# Nanobody side chains at a helical site on a DUF721 domain-containing protein

The site on this DUF721 domain-containing protein from Schleiferiaceae is largely helical and mixes nonpolar side chains with acidic and basic ones. A binder must cover the greasy surface closely without stranding charges away from water or a partner. All structures and binding outcomes here are computed predictions, and none comes from an experiment.

Target sequence: MKRKNELSLGEVLQLLKKKYGWGDKMMEVAAKNAWYRILGPVAQNHTINISYERQTLTIHLNSSVLREELWMYKEKLIKAINEEIGQEEIVVKNIVLL

Starting nanobody (VHH) sequence: QVQLQESGGGLVQAGGSLRLSCAASGISISFYLLAWYRQTPGKQRERIAIIDIDGNTDYVDSVKGRFTISRDDAKNTMYLQMNSLIPEDTAVYYCNLESPFPGFPEEFWGRGTQVTVSS

Here is the predicted structure of the unmutated complex.
């Protein structure tokens, strides 16, 4: 054993991910893709802008009716997005509908 | 690019059972109402079973108690368990996804699978 405190490559990568958030861009892409995959044409036709920061997915919608309807499903939507992404850790903790 | 593919159909004797599957690709089933329809030649498609995003189900009287619709959102697949089959169940069976949002209707259809029940 070379060193008593040496970490494996996988352990180092996990620590770097937690410390620096080096996976944020990949998580952003995954969260955006999940949004479109879950809601299909509804998302495609009504999303003005979508952004991701600090585990929050912010979606600008072109319809107040859709925003109100989706707000009623917010918790189910968060769950569906994380299940669609399939990562062990939670990628989206909150959704903001504008 | 959205595809729904039914499987599990075929020939079965009266009193038998079949399980139909509908696998989705290009879209997640999680936020859709899921349904099974059937159609005999020369007749309109009939919705026979529906399951909502919360798992609540409803059936037409002719299949109630014999058929069970279910969903597995993690596998992106829905099912129809068909028990106590009778010749009148002979039809092409289609899976269907329908938007749960009243102001934003949309739906997708499978290509259908034949079920034939012999007496």
């Amino acid at each position: 054993m070379k060193r008593k405190n040496e970490l494996s490559l996988g352990e180092v990568l996990q620590l770097l991910k937690k410390k620096y958030g080096w996976g944020d861009k990949m998580m952003e892409v995954a969260a955006k893709n999940a949004w479109y995959r879950i809601l299909g044409p509804v998302a495609q036709n009504h999303t003005i802008n979508i952004s991701y920061e600090r585990q929050t997915l912010t979606i600008h919608l072109n319809s107040s009716v859709l925003r109100e309807e989706l707000w009623m499903y917010k918790e189910k939507l968060i769950k569906a997005i994380n299940e669609e992404i399939g990562q062990e850790e939670i990628v989206v903790k909150n959704i903001v509908l504008l | 690019q959205v595809q729904l593919q039914e499987s599990g159909g075929g020939l079965v004797q009266a009193g038998g059972s079949l399980r139909l599957s509908c696998a989705a690709s290009g879209i997640s089933i999680s936020f859709y109402l899921l349904a099974w329809y059937r159609q005999t030649p020369g007749k309109q498609r009939e919705r026979i079973a529906i399951i909502d995003i919360d798992g609540n189900t409803d059936y037409v009287d002719s299949v109630k108690g014999r058929f069970t619709i279910s969903r597995d959102d993690a596998k992106n697949t829905m099912y129809l368990q068909m028990n106590s089959l009778i010749p009148e169940d002979t039809a092409v069976y289609y899976c269907n996804l329908e938007s749960p949002f009243p102001g934003f209707p949309e739906e997708f259809w499978g290509r259908g699978t034949q079920v034939t029940v012999s007496s």

Numbering runs sequentially along each chain and follows no antibody scheme. Mutations are always in the nanobody, and the residues they contact belong to the target. Each variant is built on and compared with the incumbent, the best design so far, which stays in place unless replaced. Mutations come in pairs, so neither can be assigned the outcome alone.

## The loops across the helical face

Y32N/I53T alters CDR1 Tyr32, which grazes the target from Ile38 to Pro41, and CDR2 Ile53, which packs against Tyr73 and Lys76. The variant is expected to be a weaker binder than the starting design. Asn32 brushes only Ile38, and Thr53 trades its packing for a hydrogen bond to Lys76. Although binder Phe101 and Glu106 gain contacts, these apparently do not repay the lost nonpolar cover.

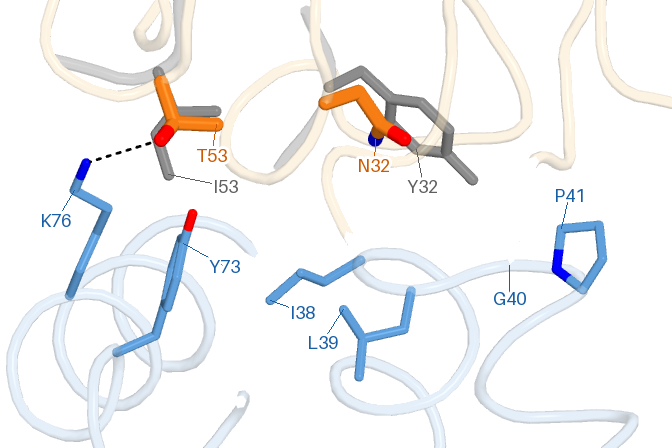
I53T and Y32N near target Ile38, Pro41, Tyr73 and Lys76, with old side chains gray, new ones orange and target residues blue. In every panel, a dashed line is a polar contact in that particular model; some don't hold up in repeat predictions, and the text doesn't count them.

S30L/S99A replaces serines that lie lightly against Ala80 and Val42, respectively. The pair is predicted to weaken binding greatly. No reliable pose emerges, and such faint original contacts do not explain why.

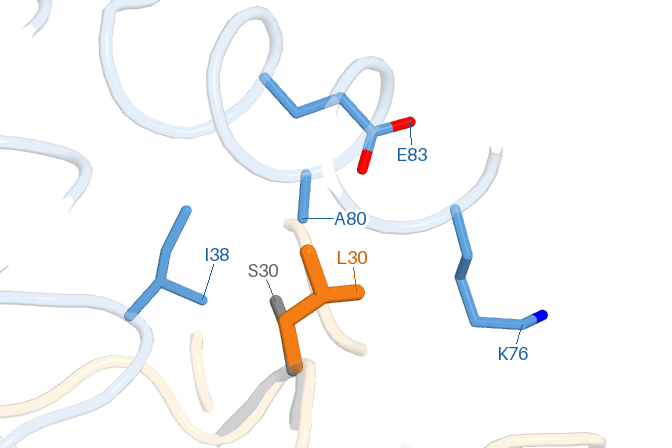
S30L, overlaid on the earlier design's pose, near target Ile38, Lys76, Ala80 and Glu83.

In S28N/F101I, the outgoing Ser28 packs against Ile38 and shares a backbone-to-backbone hydrogen bond with Arg37, while CDR3 Phe101 covers Leu39, Glu69, Leu70 and Tyr73. A weaker binder is expected. Asn28 keeps the serine's contacts and adds a hydrogen bond to Glu84, but Ile101 shifts toward Leu66, leaving Leu39 and Tyr73. Binder Phe31 also loses Ala80. Isoleucine probably cannot span the patch as a ring does.

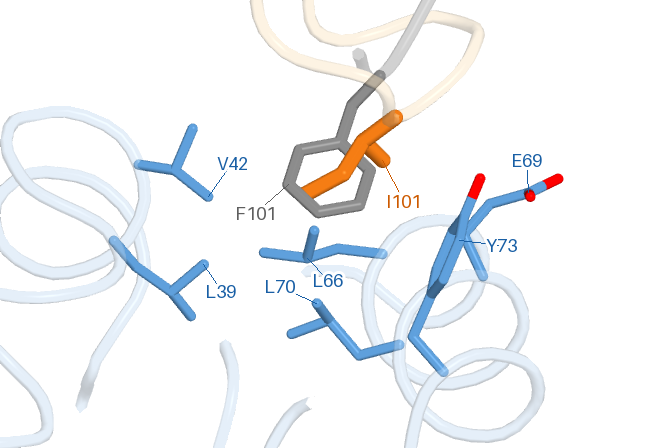
F101I among target Leu39, Leu66, Glu69, Leu70 and Tyr73.

S28P/F31L changes the same serine along with Phe31, which sits among Ile38, Leu39, Tyr73, Lys76, Leu77 and Ala80. Predicted binding is far weaker, and the complex cannot be placed with confidence. Proline lacks a backbone NH and may disturb the pairing with Arg37, while leucine may fit the Phe31 pocket poorly.

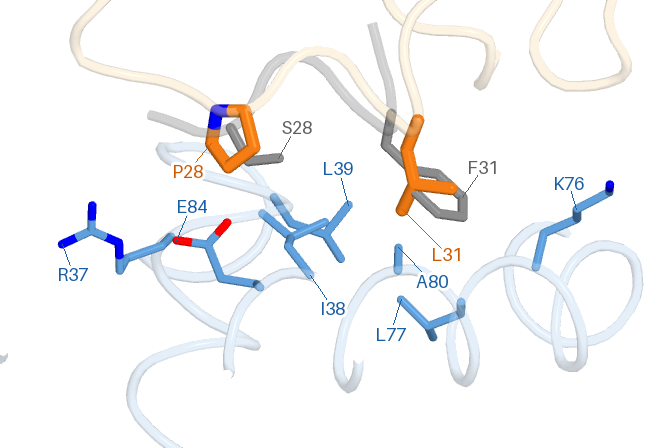
F31L and S28P near target Arg37, Ile38, Leu39, Lys76, Leu77 and Ala80.

I27M/F101D replaces Ile27, which rests on Gly40, and the ring lying over Leu39, Leu70 and Tyr73. This variant is expected to be a much weaker binder. Its pose is uncertain, but a carboxylate would plausibly be costly among leucines and beside target Glu69.

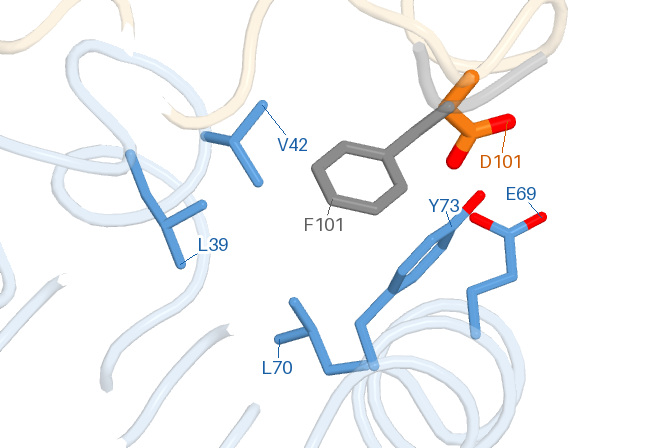
F101D, overlaid on the earlier design's pose, near target Leu39, Glu69, Leu70 and Tyr73.

S28W/Y32M revisits the serine paired with Arg37 and the tyrosine skimming Ile38 to Pro41. The mutations are predicted to weaken binding severely, leaving no dependable pose. Tryptophan may be too bulky so close to the target backbone, and the tyrosine ring may be missed.

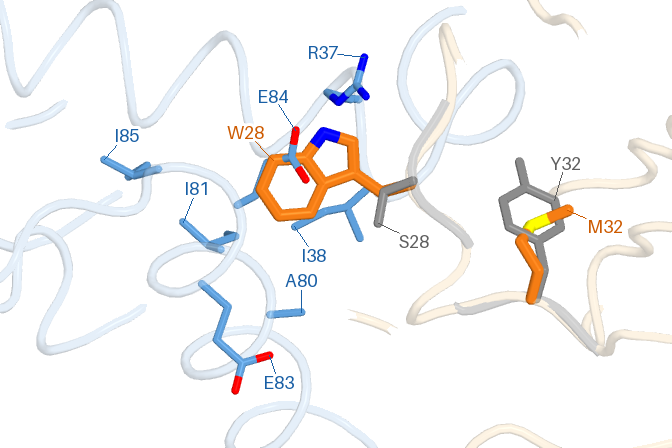
S28W and Y32M, overlaid on the earlier design's pose, near target Arg37, Ile38, Ala80 and Glu84.

## The surface around target Ile38, Tyr73 and Lys76

F31M/S99T exchanges the ring between Ile38 and Leu77 and the serine that just reaches Val42. The variant is expected to be a stronger binder and becomes the incumbent. Met31 retains all the phenylalanine's partners, Thr99 still only brushes Val42, and binder Pro100 now packs against Tyr73. Flexible methionine may settle more easily into the pocket, or threonine may help position CDR3.

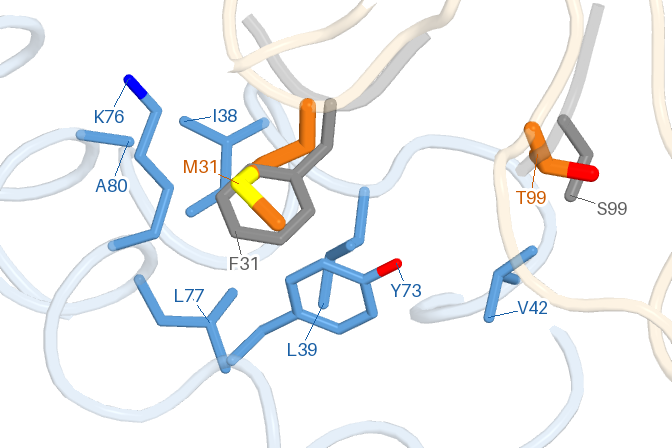
F31M and S99T with target Ile38, Leu39, Val42, Tyr73, Lys76, Leu77 and Ala80.

G26S/Y32N alters Gly26, in faint contact with Arg37, and Tyr32, at the edge of Ile38 to Pro41. Together they are predicted to weaken binding. Ser26 adds no contact, Asn32 again reaches only Ile38, and binder Met31 loses Leu39. The tyrosine may support neighboring packing more than its light contacts suggest.

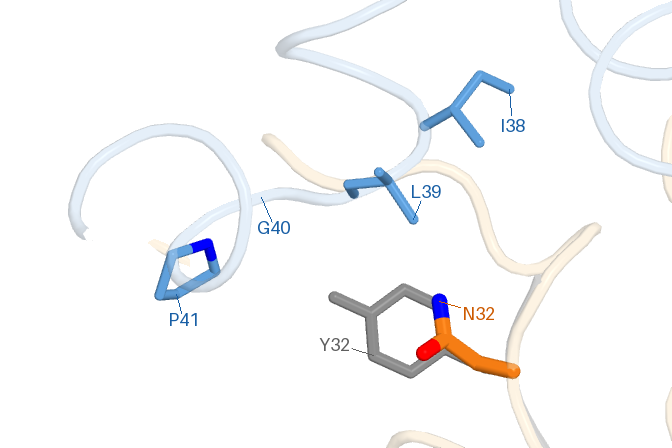
Y32N beside target Ile38, Leu39, Gly40 and Pro41.

I53L/D58N changes the isoleucine on Tyr73 and Lys76 and an aspartate with no persistent target contact. A stronger binder is expected, and both mutations enter the incumbent. Leu53 has the same partners and Asn58 has none, so the contacts leave the gain unexplained. Leucine's shape or the removal of a negative charge could contribute.

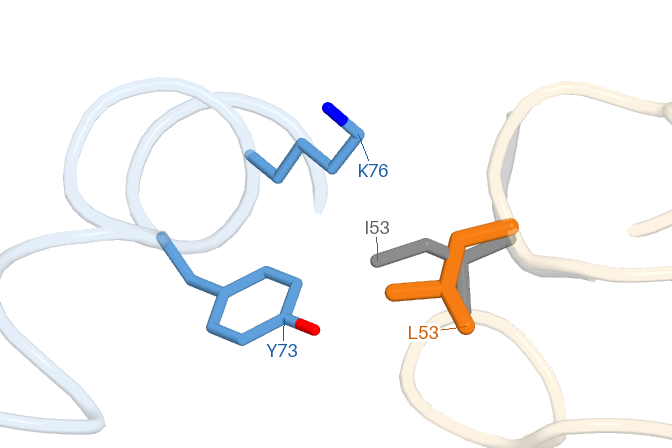
I53L against target Tyr73 and Lys76.

I27Y/M31L replaces the isoleucine over Gly40 and the methionine in the pocket between Ile38 and Leu77. Binding is predicted to weaken sharply, and no credible pose is found. Leucine branches where methionine is slender, and tyrosine may crowd the surface at Gly40.

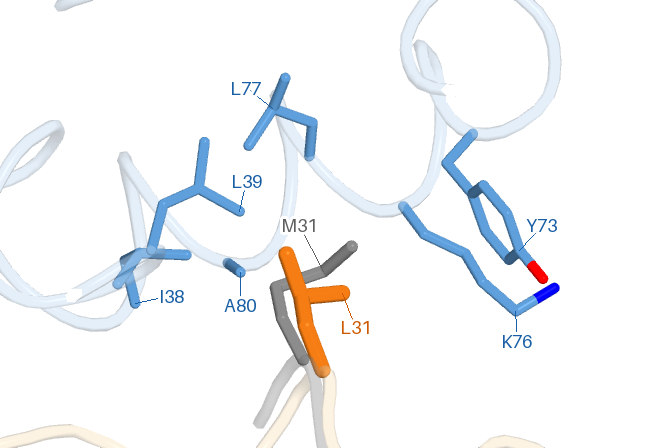
M31L among target Ile38, Leu39, Tyr73, Lys76, Leu77 and Ala80.

M31I/F104Y changes that methionine together with CDR3 Phe104, which lies against His46, Ser63, Val65, Leu66 and Glu69. The variant is expected to be a far weaker binder. Its placement is unresolved, but the pocket may tolerate branched aliphatic side chains poorly, and the added hydroxyl at 104 may be hard to accommodate.

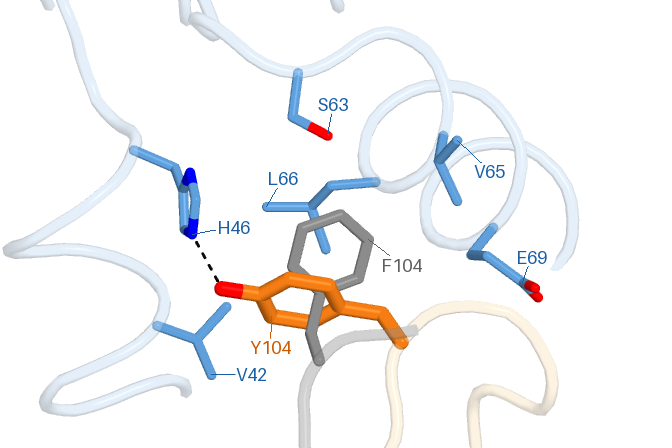
F104Y near target His46, Ser63, Val65, Leu66 and Glu69.

## The rim of the site and the CDR3 contacts

D54H/F108W replaces Asp54, which forms a salt bridge with Lys76, and Phe108, which packs against Pro41. The pair is predicted to weaken binding markedly. Trp108 still meets Pro41, whereas His54 has no lasting contact. Loss of the salt bridge is the likelier cause, since a mostly neutral histidine cannot balance the lysine's charge.

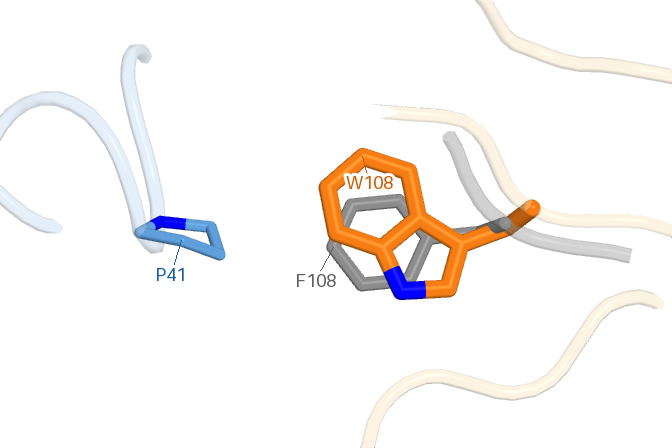
F108W beside target Pro41.

I27L/P100A alters the residues resting on Gly40 and Tyr73, respectively. A much weaker binder is expected, with no well-defined pose. Proline may hold CDR3 in shape, and position 27 may depend on isoleucine's particular branching.

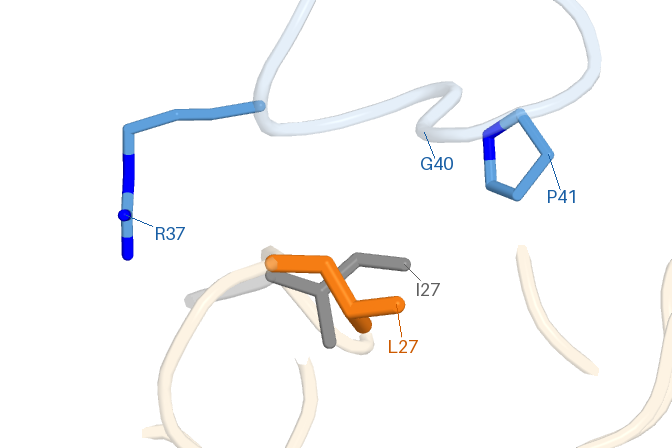
I27L near target Arg37, Gly40 and Pro41.

P100V/E106R changes the proline on Tyr73 and the glutamate packed against Pro41. Predicted binding falls steeply, and the pose is again uncertain. Valine lacks proline's backbone constraint, and the charge reversal may further unsettle the loop.

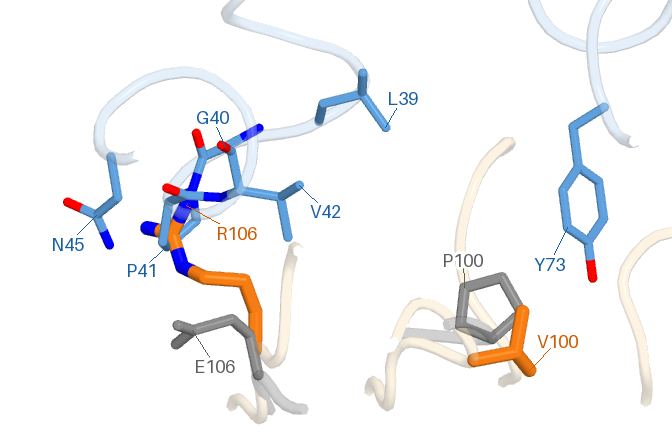
P100V and E106R, overlaid on the earlier design's pose, near target Pro41, Val42, Asn45 and Tyr73.

G26Y/L53I replaces the glycine grazing Arg37 and returns the leucine on Tyr73 and Lys76 to isoleucine. This is predicted to weaken binding. Tyr26 hardly meets Arg37, Ile53 keeps the same partners, and binder Phe101 gains Val42, so the contacts offer no explanation. The result is consistent with a preference for Leu53, though losing Gly26 could also matter.

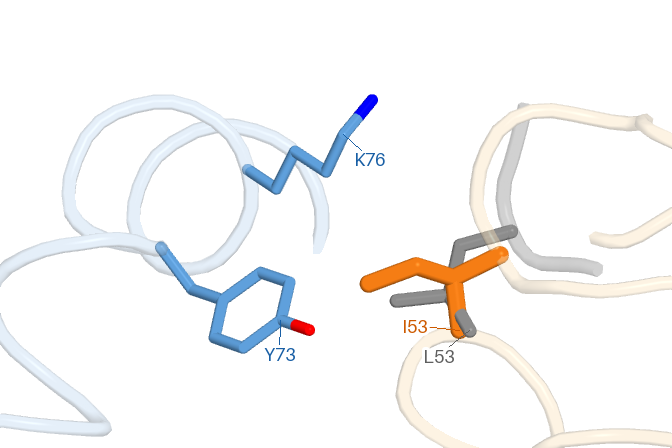
L53I against target Tyr73 and Lys76.

S30R/G103R alters Ser30, which only skims Ile38 and Ala80, and Gly103, which hardly reaches Glu69. The variant is expected to be a stronger binder and takes over as the incumbent. Arg30 packs against Ala80 and forms salt bridges with Glu83 and Glu84. Arg103 lies on Val65, pairs with Glu68 and Glu69, and makes a backbone hydrogen bond to Glu69. Binder Ser28 gains a hydrogen bond to Glu84, and the Pro100 backbone gains one to Tyr73. The long cationic side chains probably help by reaching acidic patches that were previously unpaired.

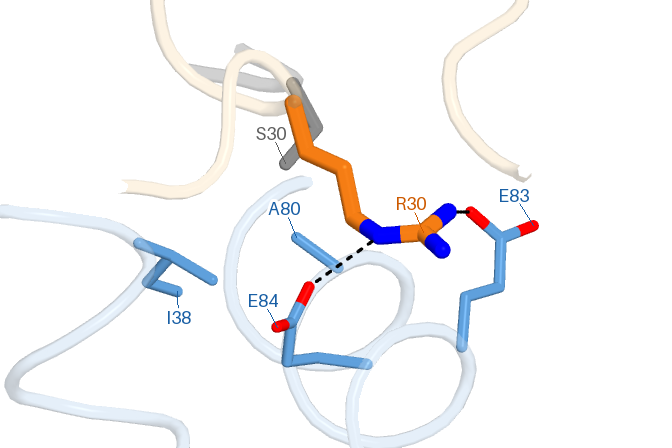
S30R with target Ile38, Ala80, Glu83 and Glu84.

S28K/Y32Q replaces Ser28, now touching Arg37, Ile38 and Glu84, and the tyrosine bordering Ile38 to Pro41. It is predicted to weaken binding. Lys28 keeps the backbone bond and forms a salt bridge with Glu84, but Gln32 brushes only Ile38. Despite some new packing elsewhere, binder Met31 loses Tyr73, Arg103 loses Val65 and Glu106 loses Pro41. The extra charge may add little where Arg30 already engages Glu84.

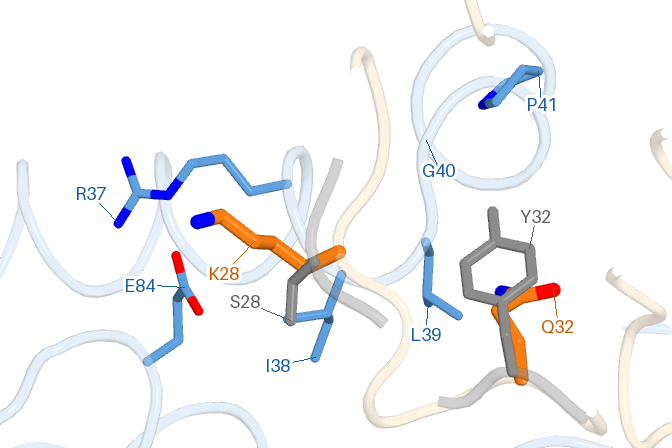
S28K and Y32Q near target Arg37, Ile38, Pro41 and Glu84.

F101I/E106D shortens the ring covering Leu39, Leu70 and Tyr73 and the glutamate on Pro41. A far weaker binder is expected. Asp106 keeps Pro41, but Ile101 again gives up Leu39 and Tyr73 for Leu66 and Glu69, and binder Arg103 loses its backbone hydrogen bond. The ring seems to help seat the whole loop.

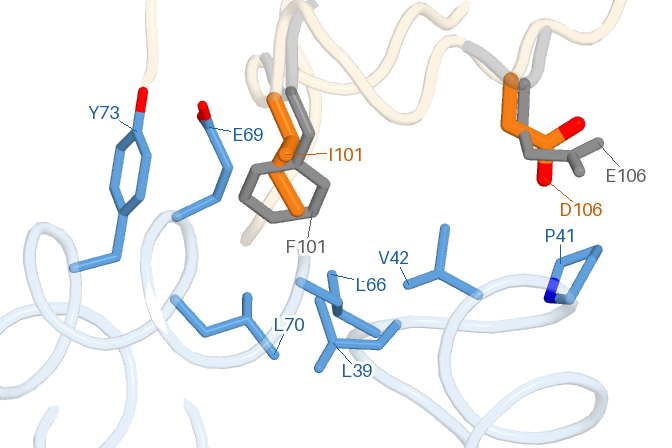
F101I and E106D near target Leu39, Pro41, Leu66, Glu69, Leu70 and Tyr73.

P100L/F104Y changes the proline that packs and hydrogen-bonds with Tyr73 and the phenylalanine on His46, Val65 and Leu66. The pair is predicted to weaken binding greatly. Leu100 keeps the packing but not the bond, while Tyr104 leaves Val65 and hydrogen-bonds to Ser63 and the Leu66 backbone. Binder Leu53 loses Tyr73, and Arg103 loses its backbone bond to Glu69. The new polar contacts may come at the price of a displaced CDR3.

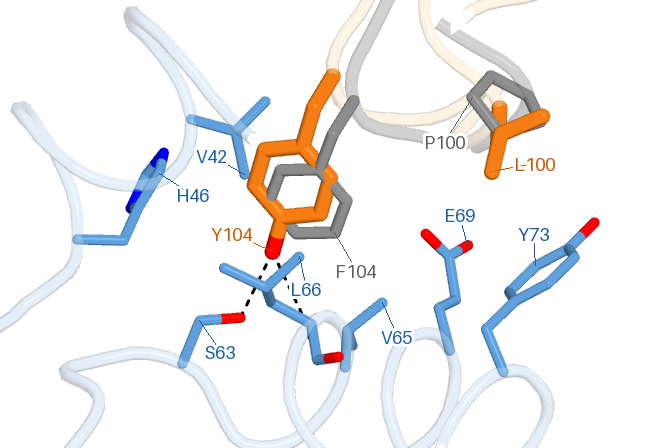
F104Y and P100L near target His46, Ser63, Val65, Leu66 and Tyr73.

## The assembled interface

The best design carries S30R/F31M/I53L/D58N/S99T/G103R. It is expected to be a much stronger binder than the starting nanobody, and its interface is modelled with confidence.

Final sequence: QVQLQESGGGLVQAGGSLRLSCAASGISIRMYLLAWYRQTPGKQRERIAIIDLDGNTNYVDSVKGRFTISRDDAKNTMYLQMNSLIPEDTAVYYCNLETPFPRFPEEFWGRGTQVTVSS

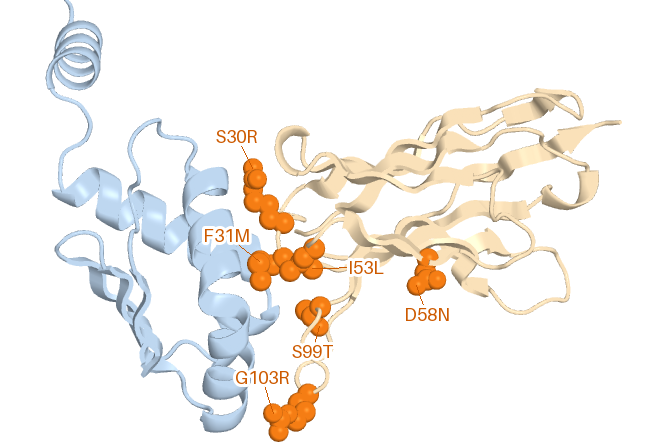
The final complex, with the target pale blue, the binder pale orange and side chains that differ from the start as orange spheres.

The predictions favor a nonpolar core flanked by matched charges. In the binder's core, they favor methionine at 31 between target Ile38 and Leu77, leucine at 53 on Tyr73 and Lys76, phenylalanine at 101 over Leu39, Leu70 and Tyr73, and phenylalanine at 104 on His46, Val65 and Leu66. Around it, they favor arginine at 30 for target Glu83 and Glu84, arginine at 103 for Glu68 and Glu69, and aspartate at 54 for Lys76. Binder Ile27, Ser28, Tyr32 and Pro100 appear worth keeping, as do Glu106 and Phe108 against target Pro41.

With the caveat that every mutation has a partner, the predictions disfavor branched aliphatic residues at 31, loss of the ring at 32 or 101, a hydroxyl at 104, and replacement of Pro100 or Asp54. They also argue against adding a hydrogen bond or salt bridge at the expense of existing packing.